Shaping a two-helix minibinder against a DinB family protein

The starting design is a 64-residue minibinder whose two helices lie against a largely helical surface of a DinB family protein from a Dehalococcoidia bacterium. All structures and outcomes here are computed, and none has been tested experimentally.

Target: MDARDLLRAQLAWVHQLLDGTMSDCSQETADFQAEGWTVNPISGIYAHIPMTQDGIVHGLVQGRPTLLEAAGWAERLGIEAAGPRDDSSWAGKRFDLAVVRDYAAAVQSATDAFLADASDEVLERSMETPMGQQRALDVLANVGVTHVASHWGEIAALRGVQGEKGLPF

Starting binder: SDDNEEVIKYLRFFQIVVEAVYKALAIKLKEDGNDEASDYAKKVMKKIKKFFKKQFKKIIKKLK

The two are predicted to dock like this:
Amino acid sequence: MDARDLLRAQLAWVHQLLDGTMSDCSQETADFQAEGWTVNPISGIYAHIPMTQDGIVHGLVQGRPTLLEAAGWAERLGIEAAGPRDDSSWAGKRFDLAVVRDYAAAVQSATDAFLADASDEVLERSMETPMGQQRALDVLANVGVTHVASHWGEIAALRGVQGEKGLPF
Amino acid sequence: SDDNEEVIKYLRFFQIVVEAVYKALAIKLKEDGNDEASDYAKKVMKKIKKFFKKQFKKIIKKLK
Repeated sequence: MDARDLLRAQLAWVHQLLDGTMSDCSQETADFQAEGWTVNPISGIYAHIPMTQDGIVHGLVQGRPTLLEAAGWAERLGIEAAGPRDDSSWAGKRFDLAVVRDYAAAVQSATDAFLADASDEVLERSMETPMGQQRALDVLANVGVTHVASHWGEIAALRGVQGEKGLPF
Repeated sequence: SDDNEEVIKYLRFFQIVVEAVYKALAIKLKEDGNDEASDYAKKVMKKIKKFFKKQFKKIIKKLK
């Protein structure tokens, strides 16, 4: 198993964990935010996950429009298609879980297809990131697997804070 | 061996990012006045790190 195959397997796995945790989460639980809290609603954190992956795999790595912009997902999510892609697009906001789930599935499917078909030259291309220069493959690993897994865990913790089953283990 | 080094690199980065996300969550919960939730989030961080470390060890074993 090479690094590409490992990345594809781990991405699929962390998205399954995320989908499992969110599939039995009510919209009410996902939208909860106590007045004055700085902790974001779960539905906002959930939307943030595919938004970040979409921006990295399409925008940064490929120089292409994101699915959010070009495939109608911004409209379905209720945000501006041409707006900034920083925390203002999701922080403090609430999202329809069914729409986010479909968007996350579309982004993950596109990411996996890209990794399956990309040349070694494309994956080894150096990219400027806030963490310095990284290969495209390393950016996708660091953003894809790690970002999904860490925010999945954040969601699981917040579900536990609300008295629901948090971790599946 | 180059594949093993890449796996180890991803594990190190994973630990850094997971710690950052959970520390930020725990800080926000404490600032929001919910110390019990902050302590719970720290416990979840430990479980998540252990869970993923175990899964990465299985993958490394499979690469042999």

The binder's first helix runs from the target's R135 and D138, past A149 and G153, to a loop carrying W37, T38 and V39. The second returns past the target's V161, L167 and W13. Each variant is compared with the template, the best design so far.

The first variant is F52M. The binder's F52, on the second helix, rests against the target's W13, A149 and W152. The interface after F52M is plausibly less stable, and the template stays. M52 has no reliably modeled placement. Methionine is hydrophobic but flexible, and may be a poor stand-in for a flat ring beside tryptophans.

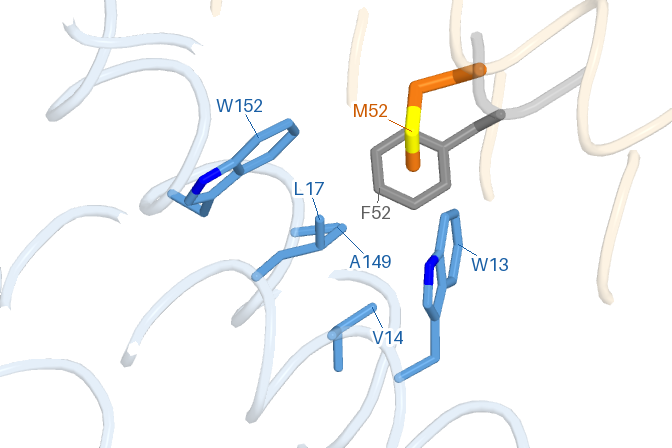
F52M near the target's W13, A149 and W152, with the old side chain gray, the new one orange and target residues blue. The close-ups each come from a single predicted structure, whose polar contacts are dashed; the discussion ignores those that don't recur across predictions.

Y10S replaces a first-helix tyrosine that hydrogen-bonds to the target's D138 and packs against D138 and A141. With this substitution, the complex is predicted to form about as readily, so the template stands. Serine only grazes A141, which suggests that the ring and its hydrogen bond add little.

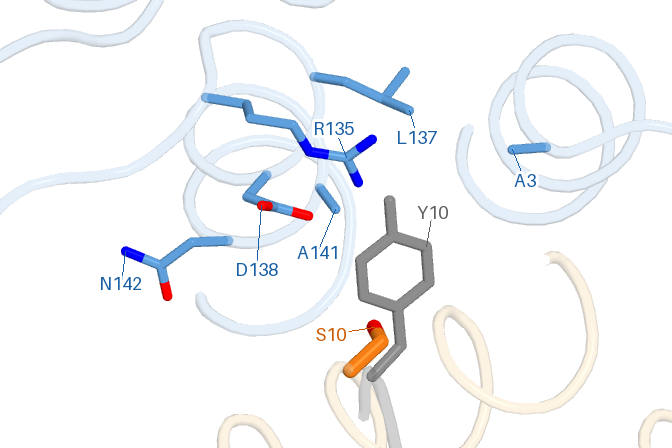
Y10S beside the target's D138 and A141.

E6R+F13R changes a glutamate that forms a salt bridge with the target's R135 and a phenylalanine lying on its N142. Predicted binding stays about level, and neither is kept. R6 pairs with the target's E124 and D138 but sits near the like-charged R135, while R13 brushes Q134 and N142. Gains and losses may cancel on this patch of mixed charge.

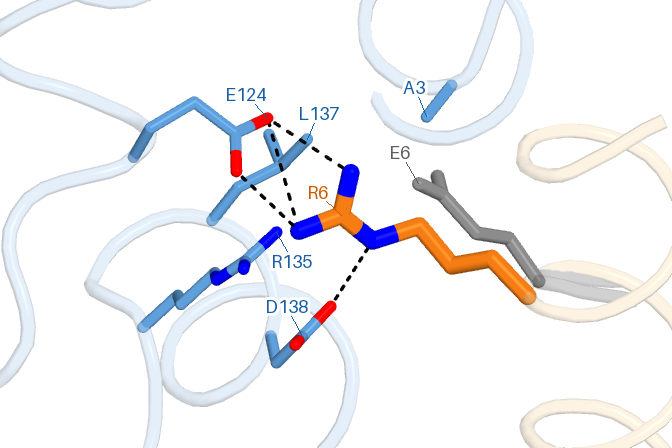
E6R among the target's E124, R135 and D138.

F52R returns to the ring beside the target's W13, A149 and W152. The predicted verdict for binding is impairment, and F52 stays. Again, no dependable pose emerges. Burying a charge in this nonpolar site would probably be costly.

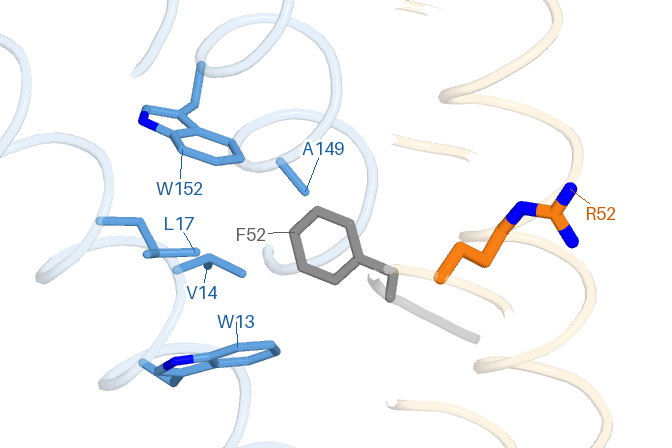
F52R overlaid on the template's pose, with the target's W13, A149 and W152.

Y22F removes a hydroxyl from the first helix, where Y22 lies on the target's G153 and hydrogen-bonds to its backbone. The interface is plausibly far more stable, and this becomes the template. F22 packs against G153, E154 and A157, while the binder's V18 gains a backbone hydrogen bond to the target's S150, and its K28 reaches T38. Glycine and alanine leave a shallow surface on a helix, and the ring likely settles there more snugly with no hydroxyl to accommodate.

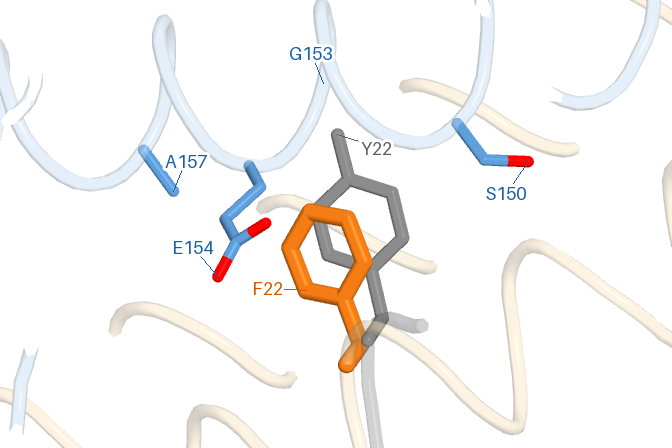
Y22F against the target's G153, E154 and A157.

K9R+K47F alters both helices. The binder's K9 forms a salt bridge with the target's D138, close to R135, and its K47 lies along L167. The complex is expected to form far less readily, so both lysines remain. The modeled pose is too uncertain to explain the drop or pin it on either substitution.

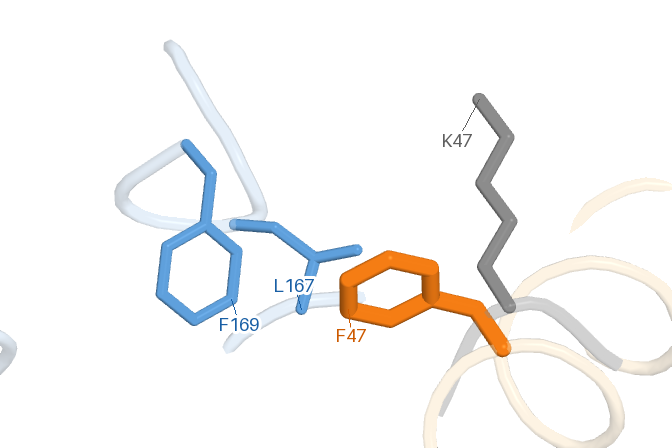
K47F near the target's L167 and F169.

In Y10I+A41V, the tyrosine now rests only on the target's A141, and the second-helix alanine has no lasting target contact. Predicted binding goes up, and both join the template. I10 keeps the A141 contact and V41 reaches A157, although the binder's V21 and Y40 let go of S150 and A157, respectively. Valine may fill a small gap and isoleucine may suit the nonpolar spot, but their contributions cannot be separated.

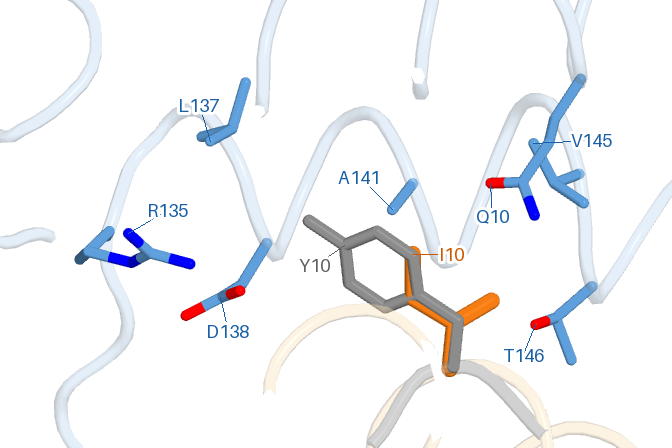
Y10I near the target's D138, A141 and V145.

F13R+F52W replaces two rings. In this template, F13 touches the target's M131, N142 and T146, and F52 touches W13, L17, A149 and W152. The computed verdict is severe impairment, and the pair is dropped. R13 retains only N142, while W52 contacts W13, V14 and A149 but loses L17 and W152. Tryptophan may be too bulky to sit as phenylalanine does. F13R was tolerated earlier, but in a different pair and template, so it could share the blame.

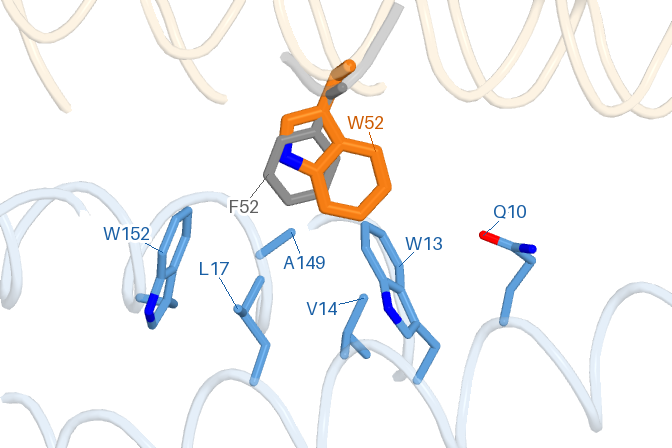
F52W among the target's W13, V14, L17, A149 and W152.

D3P+K28R edits both ends of the first helix. The binder's D3 skims the target's M1 and A3, and its K28 lies on T38 and V39. The interface is plausibly more stable, and both substitutions carry forward. P3 packs against the target's D2, and R28 keeps the same loop partners. Proline may steady the start of the helix, or arginine may cover the loop better, but the contacts do not settle it.

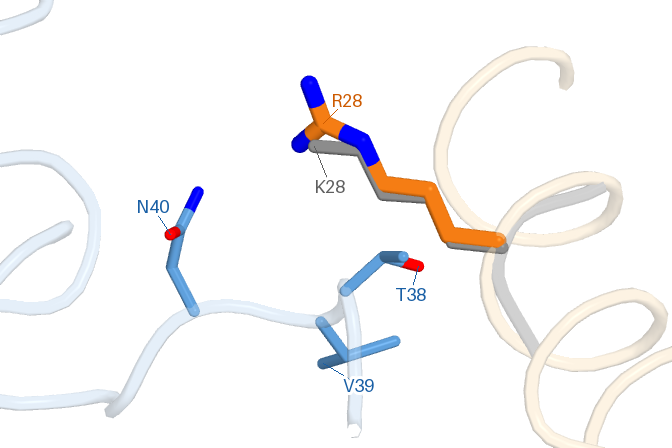
K28R beside the target's T38 and V39.

L25I+F51Y changes a leucine lodged against the target's V39 and L158 and a phenylalanine against its W13 and F169. The complex is predicted to form much less readily, leaving the template unchanged. Y51 keeps the same partners, but I25 trades both for E154, and the binder's V18, V21 and R28 lose contacts too. Isoleucine branches closer to the backbone and may lack the necessary reach, though tyrosine's hydroxyl could also cost something.

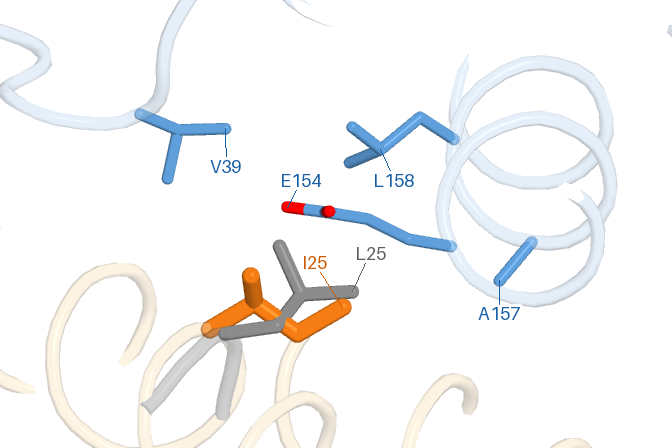
L25I near the target's V39, E154 and L158.

P3G+F22K replaces the proline on the target's D2 and the ring on its G153, E154 and A157. Predicted binding falls sharply, and neither is adopted. G3 just grazes the target's L6, K22 finds no stable partner, and the binder's V18 and V21 lose their contacts with S150 and H151. Losing the ring is a likely cause, although glycine may also loosen the helix.

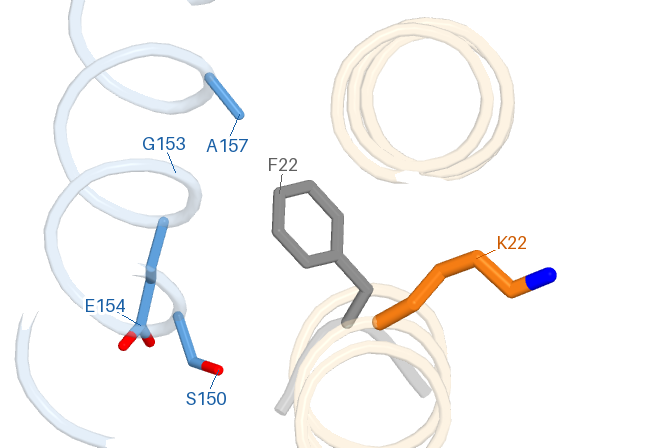
F22K by the target's G153, E154 and A157.

V21Q makes polar a first-helix residue that packs against the target's H151 and E154. The expected verdict is impairment, so valine stays. Q21 hydrogen-bonds to S150, H151 and E154, yet the binder's V18 loses its backbone bond to S150. New hydrogen bonds must repay the cost of shedding water, and these apparently do not make up for the compact valine they displace.

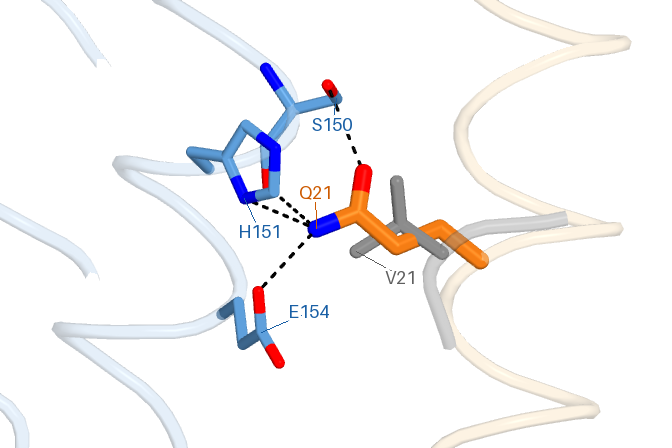
V21Q beside the target's S150, H151 and E154.

L29F enlarges a leucine resting on the target's V39. The interface is plausibly about as stable as before, and the template is retained. F29 reaches W37, V39, L158 and V161, but the binder's D32 loses its hydrogen bond to the V39 backbone. The extra packing may be offset by disturbing the fit against the loop.

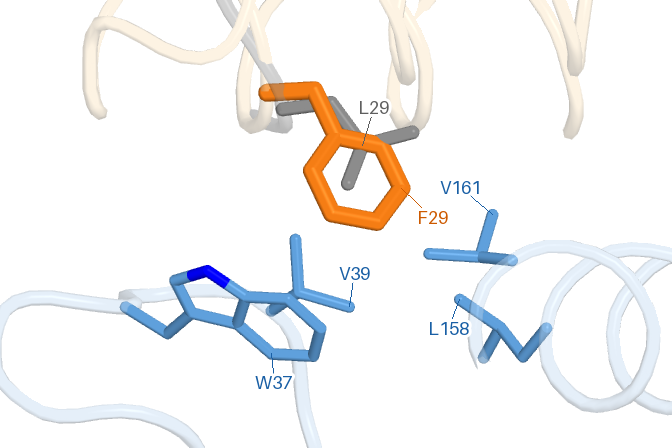
L29F among the target's W37, V39, L158 and V161.

L25V+L63F alters the leucine on the target's V39 and L158 and another, near the binder's C-terminus, that skims M1 and L6. The complex is predicted to form less readily, and both leucines stay. F63 packs against the target's M1, D5 and L6, while the binder's P3 leaves D2. V25 touches E154 and L158 but, like isoleucine, misses V39. That again suggests leucine's reach matters, though neither replacement was tried alone.

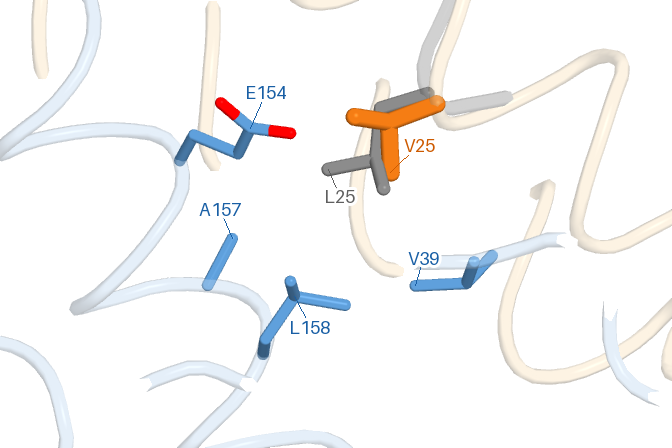
L25V near the target's V39, E154 and L158.

V17Q+D32G changes a valine on the target's T146 and an aspartate that packs against W37 and T38 and hydrogen-bonds to T38 and V39. Computed binding holds roughly steady, and the template does not change. Q17 spreads over T146, H147 and S150, G32 has no lasting contact, and the binder's L29 picks up W37. Either the aspartate's bonds are worth little or the new contacts compensate.

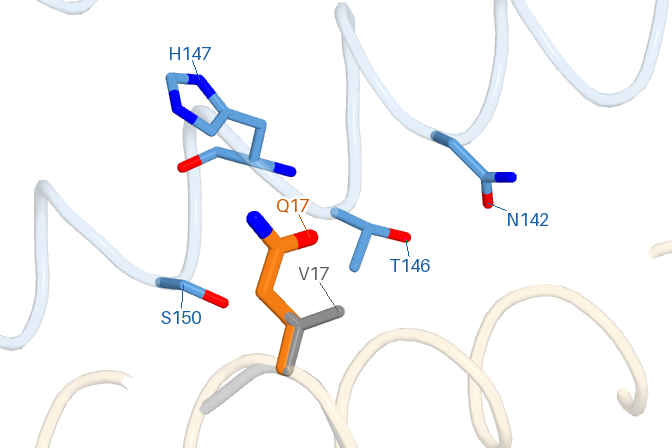
V17Q beside the target's T146, H147 and S150.

E36Q removes a charge from a second-helix residue with no persistent target contact. The predicted verdict is essentially no change, and it is not kept. Q36 also stays clear of the target, which probably explains the indifference.

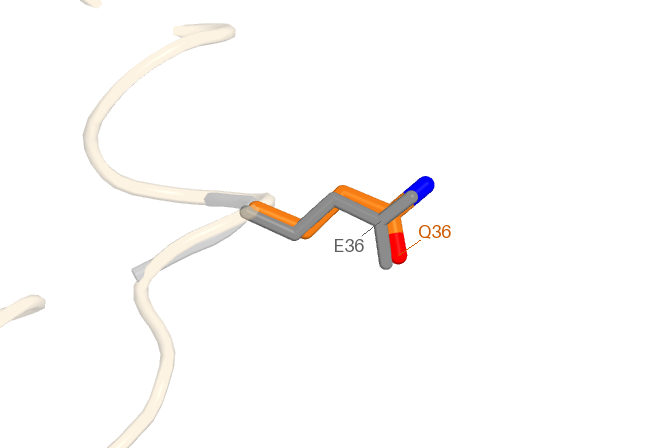
E36Q, with no target residue close enough to be drawn.

The best design overall is D3P+Y10I+Y22F+K28R+A41V, with a confidently modeled interface and far better predicted binding than the start.

Final binder: SDPNEEVIKILRFFQIVVEAVFKALAIRLKEDGNDEASDYVKKVMKKIKKFFKKQFKKIIKKLK

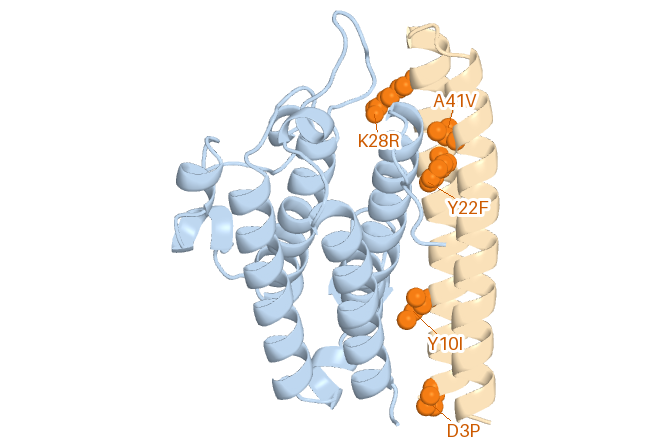
The final complex, with the target pale blue, the binder pale orange and the substituted side chains as orange spheres.

For this target, the predictions favor well-fitted nonpolar side chains at the center of the interface. The clearest cases are phenylalanine at binder position 22, over the target's G153, E154 and A157, and phenylalanine at 52, beside W13 and W152. They also favor a compact valine at 21 and, less certainly, leucine at 25 to span the target's V39 and L158. I10 with V41, and P3 with R28, are supported as pairs.

Binder positions 6, 10, 29 and 36 look more forgiving. The predictions argue against a hydroxyl or charge at 22, methionine, arginine or probably tryptophan at 52, glutamine at 21, and probably isoleucine or valine at 25. Extra hydrogen bonds or contacts alone do not promise better predicted binding, especially when they displace existing ones.